Student: The target is a fibronectin type III domain-containing protein from a Chitinophagaceae bacterium: MKNFLLLLCVIASVAATPNPLKPELLAAKASSSLTPAFQNLHLHKQGRGVKLQWTINEASAVTSFTIESTYEDPGDIYSNWTVKMNIPSDNKRINMCSDVQNIYQGQVYYRITAHTTGGDIVSEPIPLFID

The starting binder is a nanobody: QVQLQESGGGLVQAGGSLRLSCAASGTTSIINRMGWYRQAPGKEREFVAAIYYGGITYYADSVKGRFTISRDNAKNTVYLQMNSLKPEDTAVYYCAVILAGQRSSKEDAYWGQGTQVTVSS

Computed backbone of the complex, before any changes:
Amino acid sequence: MKNFLLLLCVIASVAATPNPLKPELLAAKASSSLTPAFQNLHLHKQGRGVKLQWTINEASAVTSFTIESTYEDPGDIYSNWTVKMNIPSDNKRINMCSDVQNIYQGQVYYRITAHTTGGDIVSEPIPLFID
Amino acid sequence: QVQLQESGGGLVQAGGSLRLSCAASGTTSIINRMGWYRQAPGKEREFVAAIYYGGITYYADSVKGRFTISRDNAKNTVYLQMNSLKPEDTAVYYCAVILAGQRSSKEDAYWGQGTQVTVSS
Repeated sequence: MKNFLLLLCVIASVAATPNPLKPELLAAKASSSLTPAFQNLHLHKQGRGVKLQWTINEASAVTSFTIESTYEDPGDIYSNWTVKMNIPSDNKRINMCSDVQNIYQGQVYYRITAHTTGGDIVSEPIPLFID
Repeated sequence: QVQLQESGGGLVQAGGSLRLSCAASGTTSIINRMGWYRQAPGKEREFVAAIYYGGITYYADSVKGRFTISRDNAKNTVYLQMNSLKPEDTAVYYCAVILAGQRSSKEDAYWGQGTQVTVSS
């Protein structure tokens, strides 16, 4: 059988649970919906630089963003990340910036850290190949 | 202080499977990144796999298609499903985590004590 069928069984095997769990589940969902999360994160080469665009829910909880890049393996903690900029939040859900410093040919990865009142949330690394 | 407990190592024949687990305790912070490293005798510790809080995964080329990393955020536990094991997968496997709010560098990682995986031919 296929791997997606196993994933569907894990996800789809969650039959609707009996009533005793509903209030606790609803409270958990309400709590998790207040946590900032990155959405629609992408980047494009534009001119000599890289344009980054991202959406974050719960934007009022975010105090600032840090944008970092690396040309190394983003899954390896021994990889070095370069801070490209620190941006104060203006409480908007849709955010963008341009990185124009030290852009080299090759496979680059960007990540964004949202500094929030509840701690830091780091985005997934986003790849861009620069010719 | 964050403590990491690895389990699931052991001896297995080539072609076999093992599932490693690593449970993190001693923190209320979100664990941003959980990962596995391995060190064979006489070699440097090398990256195996990582998973971010949001679910994105990374694998070393040598294990892609054979190993699967996953996490249970409610239990602060990371898993490594290792299939189609080869003798070259023999190593001590270490769990490593990065908390939210830490710089993602080797100095800020918390490490487990390791679990031995031995793959016989």

How does it sit on the target?

Tutor: It has no reliably predicted placement. All structures and binding effects here are computed predictions, not experimental results. Numbering runs sequentially along each chain, without an antibody scheme.

Student: What does Y58→V do in the binder's CDR2 loop?

Tutor: The predicted effect is negative. A large aromatic side chain becomes a small branched one, but neither design has a dependable pose, so contacts cannot explain the result.

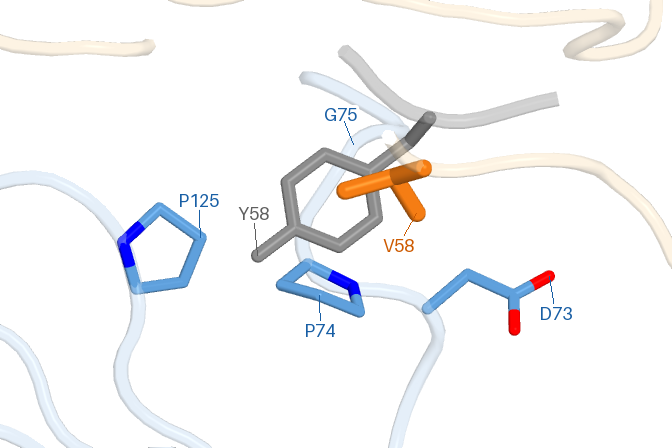
Y58→V near target D73, P74, G75 and P125, with the old side chain gray, the new one orange and target residues blue. The close-ups each come from a single predicted structure, whose polar contacts are dashed; a bond that most other predictions lack is treated as absent in the text.

Student: And Y58→N + R103→I, which also changes CDR3?

Tutor: Predicted affinity is lower than for the start. The binder trades a ring for a small amide and a positive charge for a hydrocarbon. Its placement stays uncertain, and the effects cannot be separated.

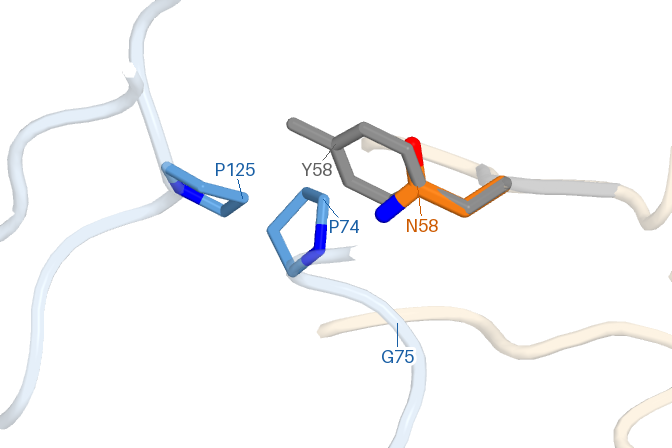
Y58→N near target P74, G75 and P125, with the old binder laid onto the new pose.

Student: What about Y58→R alone?

Tutor: It is computed to be unfavorable. A long, positive side chain brings no settled pose either, so the start remains the working design.

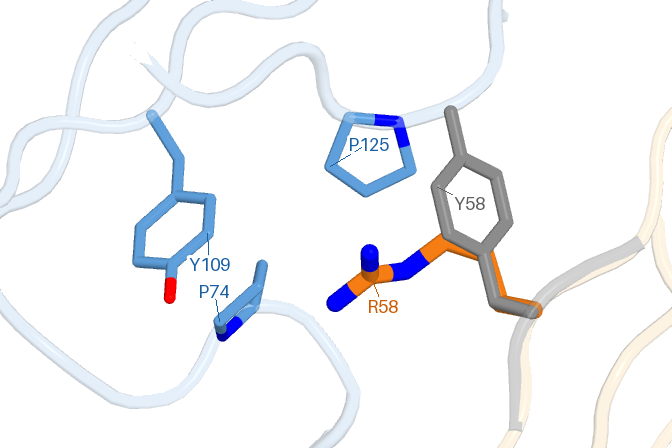
Y58→R near target P74, Y109 and P125, with the old binder overlaid on the new pose.

Student: How does N32→I + A109→I fare, in CDR1 and CDR3?

Tutor: The pair is predicted to be harmful. Both mutations make the binder more hydrophobic, but there is no trustworthy interface from which to read a cause.

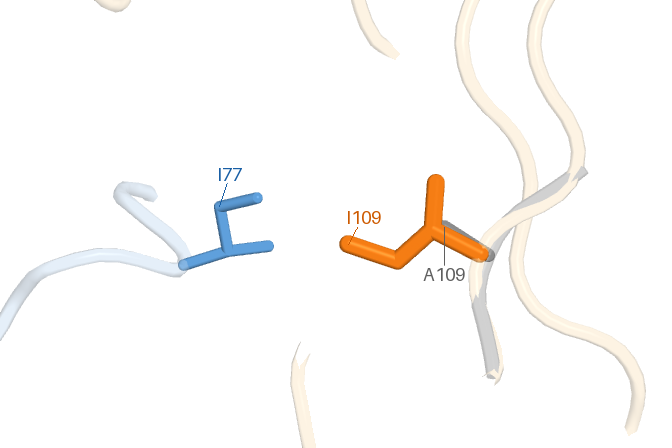
A109→I near target I77, with the old binder superimposed on the new pose.

Student: And A50→V in CDR2?

Tutor: Predicted affinity is lower. Valine adds branched bulk, though with the placement unresolved, it is unclear whether crowding is responsible.

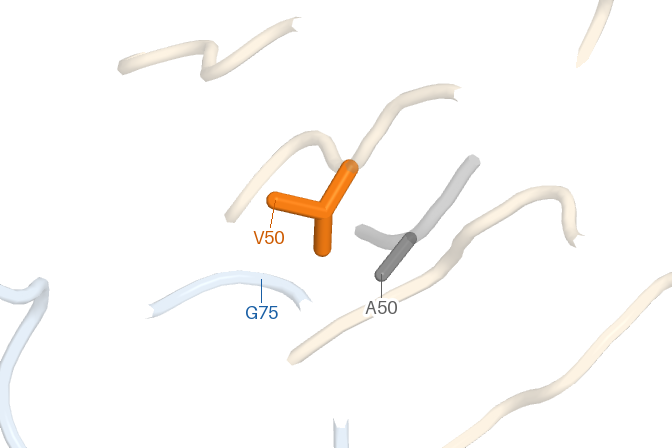
A50→V beside target G75.

Student: What happens with R33→Q in CDR1?

Tutor: The predicted effect is strongly positive, and this mutant becomes the working design. The binder now takes a definite pose, with its Q33 hydrogen bonding to the backbone of G75 in a target loop. Plausibly the shorter, neutral amide fits against that loop where arginine cannot, even with acidic target residues nearby.

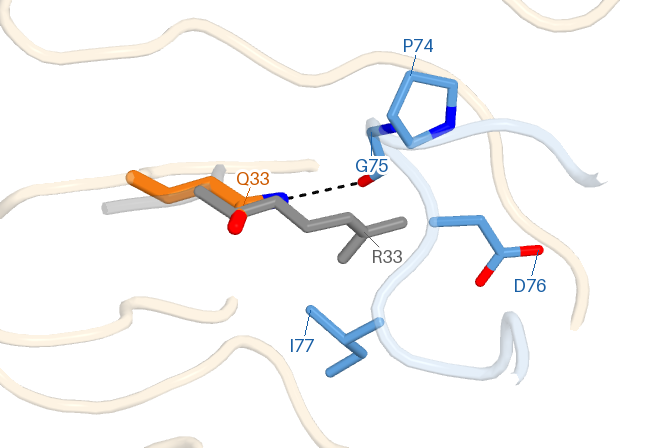
R33→Q with target P74, G75, D76 and I77.

Student: With Q33 in place, what does R103→W do?

Tutor: The modelled interface deteriorates. Binder R103 forms a salt bridge with E68 on a target strand, although it also lies near the positive target R111. Tryptophan rests against target T66 and E68 but cannot pair charges. The salt bridge seems worth more than the new packing and the relief from repulsion.

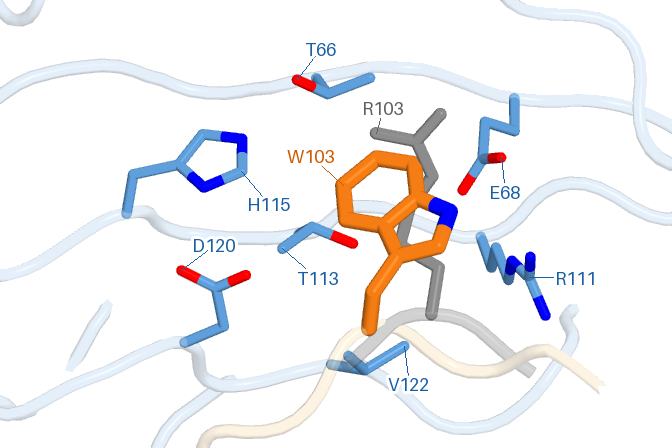
R103→W among target residues including T66, E68 and R111.

Student: What about T57→W + Y58→E in CDR2?

Tutor: Predicted affinity is much lower. In the working design, T57 makes no lasting contact, while Y58 lies against target P74, G75 and P125. The mutant loses its defined pose. Aromatic rings suit proline surfaces, so charged glutamate is probably a poor substitute, but the bulky tryptophan may contribute too.

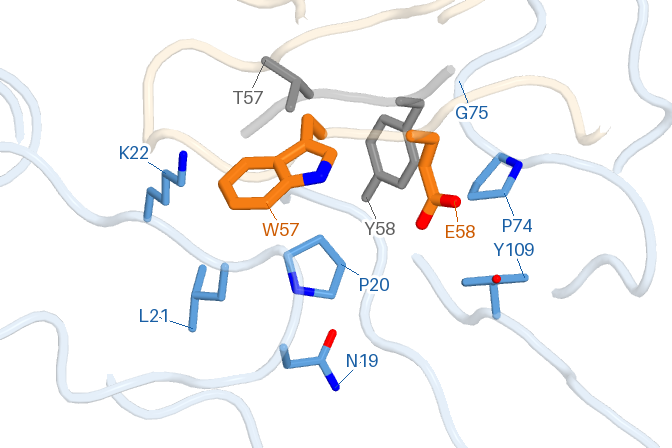
T57→W + Y58→E with target residues including L21, P74, G75 and Y109.

Student: And G54→E + R103→H, in CDR2 and CDR3?

Tutor: That combination is computed to be unfavorable. Binder G54 hydrogen bonds through its backbone to target E124, whereas E54 puts a negative charge beside that acid. Binder H103 loses the salt bridge to target E68 and only grazes D120. Either change could account for the decline.

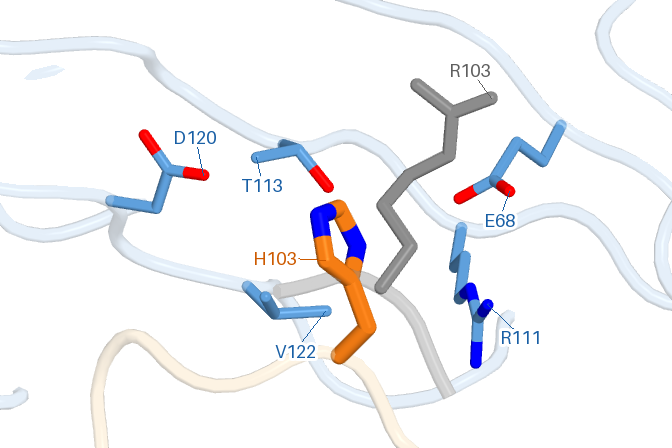
R103→H with target residues including E68, R111 and D120.

Student: How about N32→Y + G54→S?

Tutor: The modelled interface improves, and both mutations join Q33 in the working design. Binder N32 only brushes target V122, but tyrosine stretches along V122, S123 and E124 and hydrogen bonds to the S123 backbone. Binder S54 keeps the backbone bond to target E124 and adds a side-chain hydrogen bond, as suits a hydroxyl beside a carboxylate. Both look useful, though neither can be credited alone.

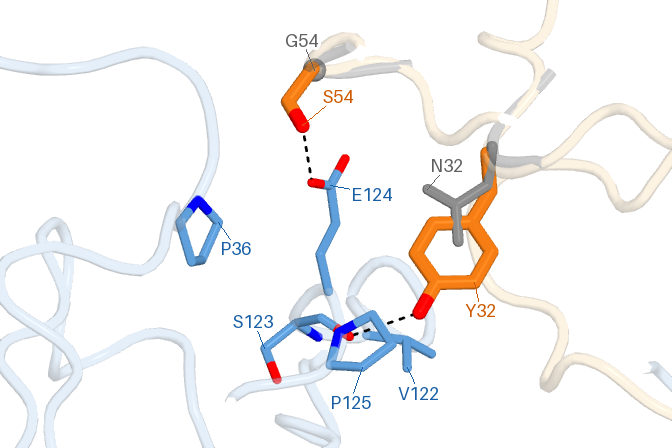
N32→Y + G54→S with target residues including V122, S123 and E124.

Student: What does A50→P + R103→K do to that design?

Tutor: It is predicted to be very harmful. Lysine keeps the positive charge yet loses the salt bridge to target E68, perhaps for lack of reach, and just skims target R111. Binder P50 sits against target G75 as alanine does, but proline lacks a backbone NH and may distort the strand. Elsewhere, binder Y58 leaves target G75 and gains P125, while binder W111 loses target Y78. The blame cannot be divided between the mutations.

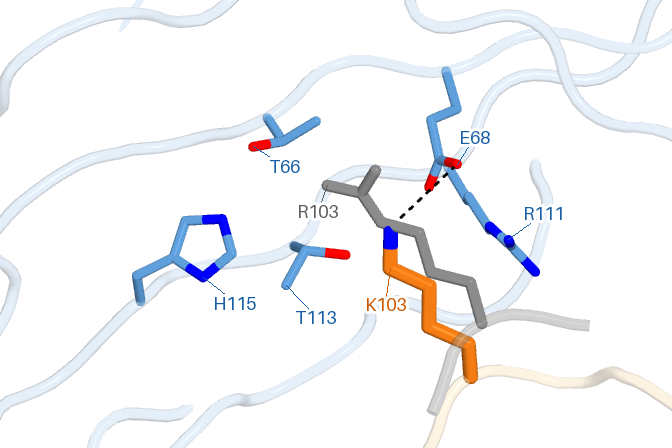
R103→K with target residues including T66, E68 and R111.

Student: And I56→A in CDR2?

Tutor: It is predicted to be harmless, with essentially no change. Either side chain makes only glancing contact with target E124, suggesting that isoleucine's bulk contributes little. The working design keeps I56.

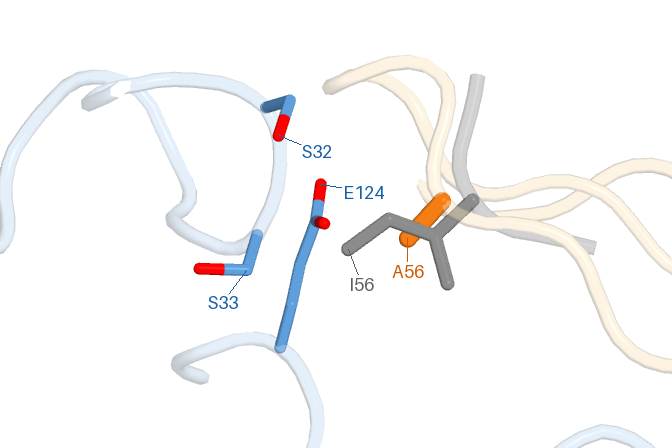
I56→A with target S32, S33 and E124.

Student: What about Y53→H + I98→F, in CDR2 and CDR3?

Tutor: The predicted effect is negative. Contacts at the mutated positions do not explain it: binder H53 keeps the backbone bond to target E124, and binder F98 meets target I77 as isoleucine does. However, binder W111 loses its packing against target Y78, so the larger phenylalanine might disturb its neighbors.

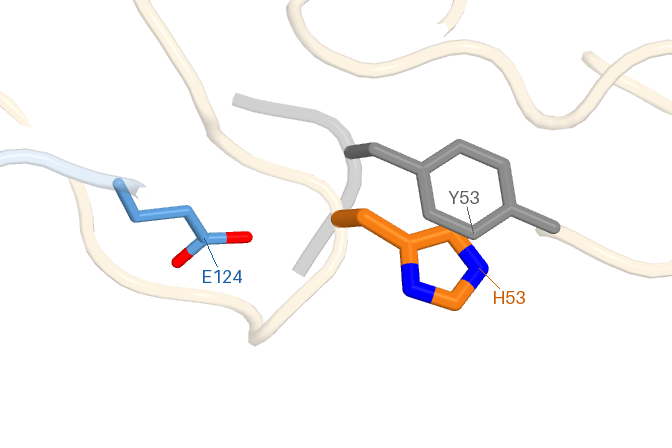
Y53→H beside target E124.

Student: How does I56→F + G101→S fare, in the same loops?

Tutor: Predicted affinity is lower. Binder F56 reaches target L21 instead of brushing E124, while binder S101, like glycine, scarcely meets target D120. The pose also shifts, so the new hydrophobic contact may come at the expense of the overall fit.

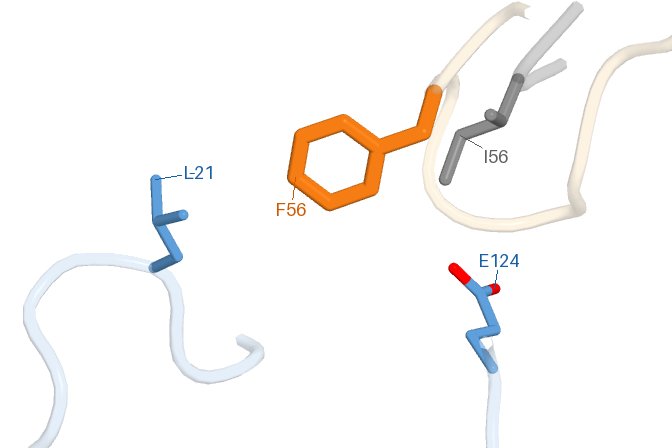
I56→F with target L21 and E124.

Student: And Y58→K + S105→T, again in CDR2 and CDR3?

Tutor: The modelled interface deteriorates sharply. In the working design, Y58 now covers target P74, G75 and Y109, while binder S105 has only marginal contact with target I77. The mutant cannot be placed reliably. Losing the ring is the likelier cause, although threonine's part is not isolated.

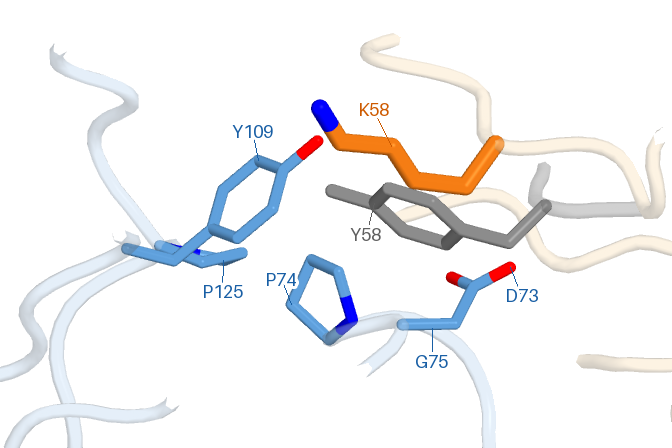
Y58→K with target residues including P74, G75 and Y109.

Student: Which design comes out best overall?

Tutor: The one carrying N32→Y + R33→Q + G54→S, with a confidently modelled interface and much higher predicted affinity than the start: QVQLQESGGGLVQAGGSLRLSCAASGTTSIIYQMGWYRQAPGKEREFVAAIYYSGITYYADSVKGRFTISRDNAKNTVYLQMNSLKPEDTAVYYCAVILAGQRSSKEDAYWGQGTQVTVSS

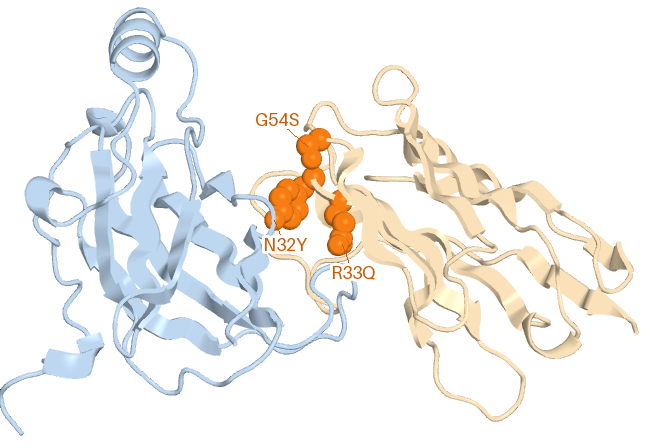
The final complex, with the target pale blue, the binder pale orange and the side chains from N32→Y + R33→Q + G54→S as orange spheres.

Student: So what does this target want from a binder?

Tutor: The predictions favor hydrogen bonds and aromatic packing around the target's D73 to Y78 loop. Binder Q33, the only gain traced to a single mutation, offers a neutral amide to its backbone, and binder Y37 and Y52 also bond to that backbone. The binder's framework rings Y37, F47 and W111 pack around the loop, along with small A50, aromatic Y58, aliphatic I98 and the long side chain of K106.

Along target V122 to P125, they favor tyrosines at binder positions 32 and 52 and a small hydroxyl at 54, with the backbone of 53 and 54 bonding to target E124. Opposite target E68, they favor arginine at binder position 103.

They argue against replacing binder Y58 or R103, putting valine or proline at 50, placing an acid beside target E124, or adding phenylalanine at binder 56 or 98. Several of those warnings rest on paired mutations, so they are less certain than the ones a single mutation supports.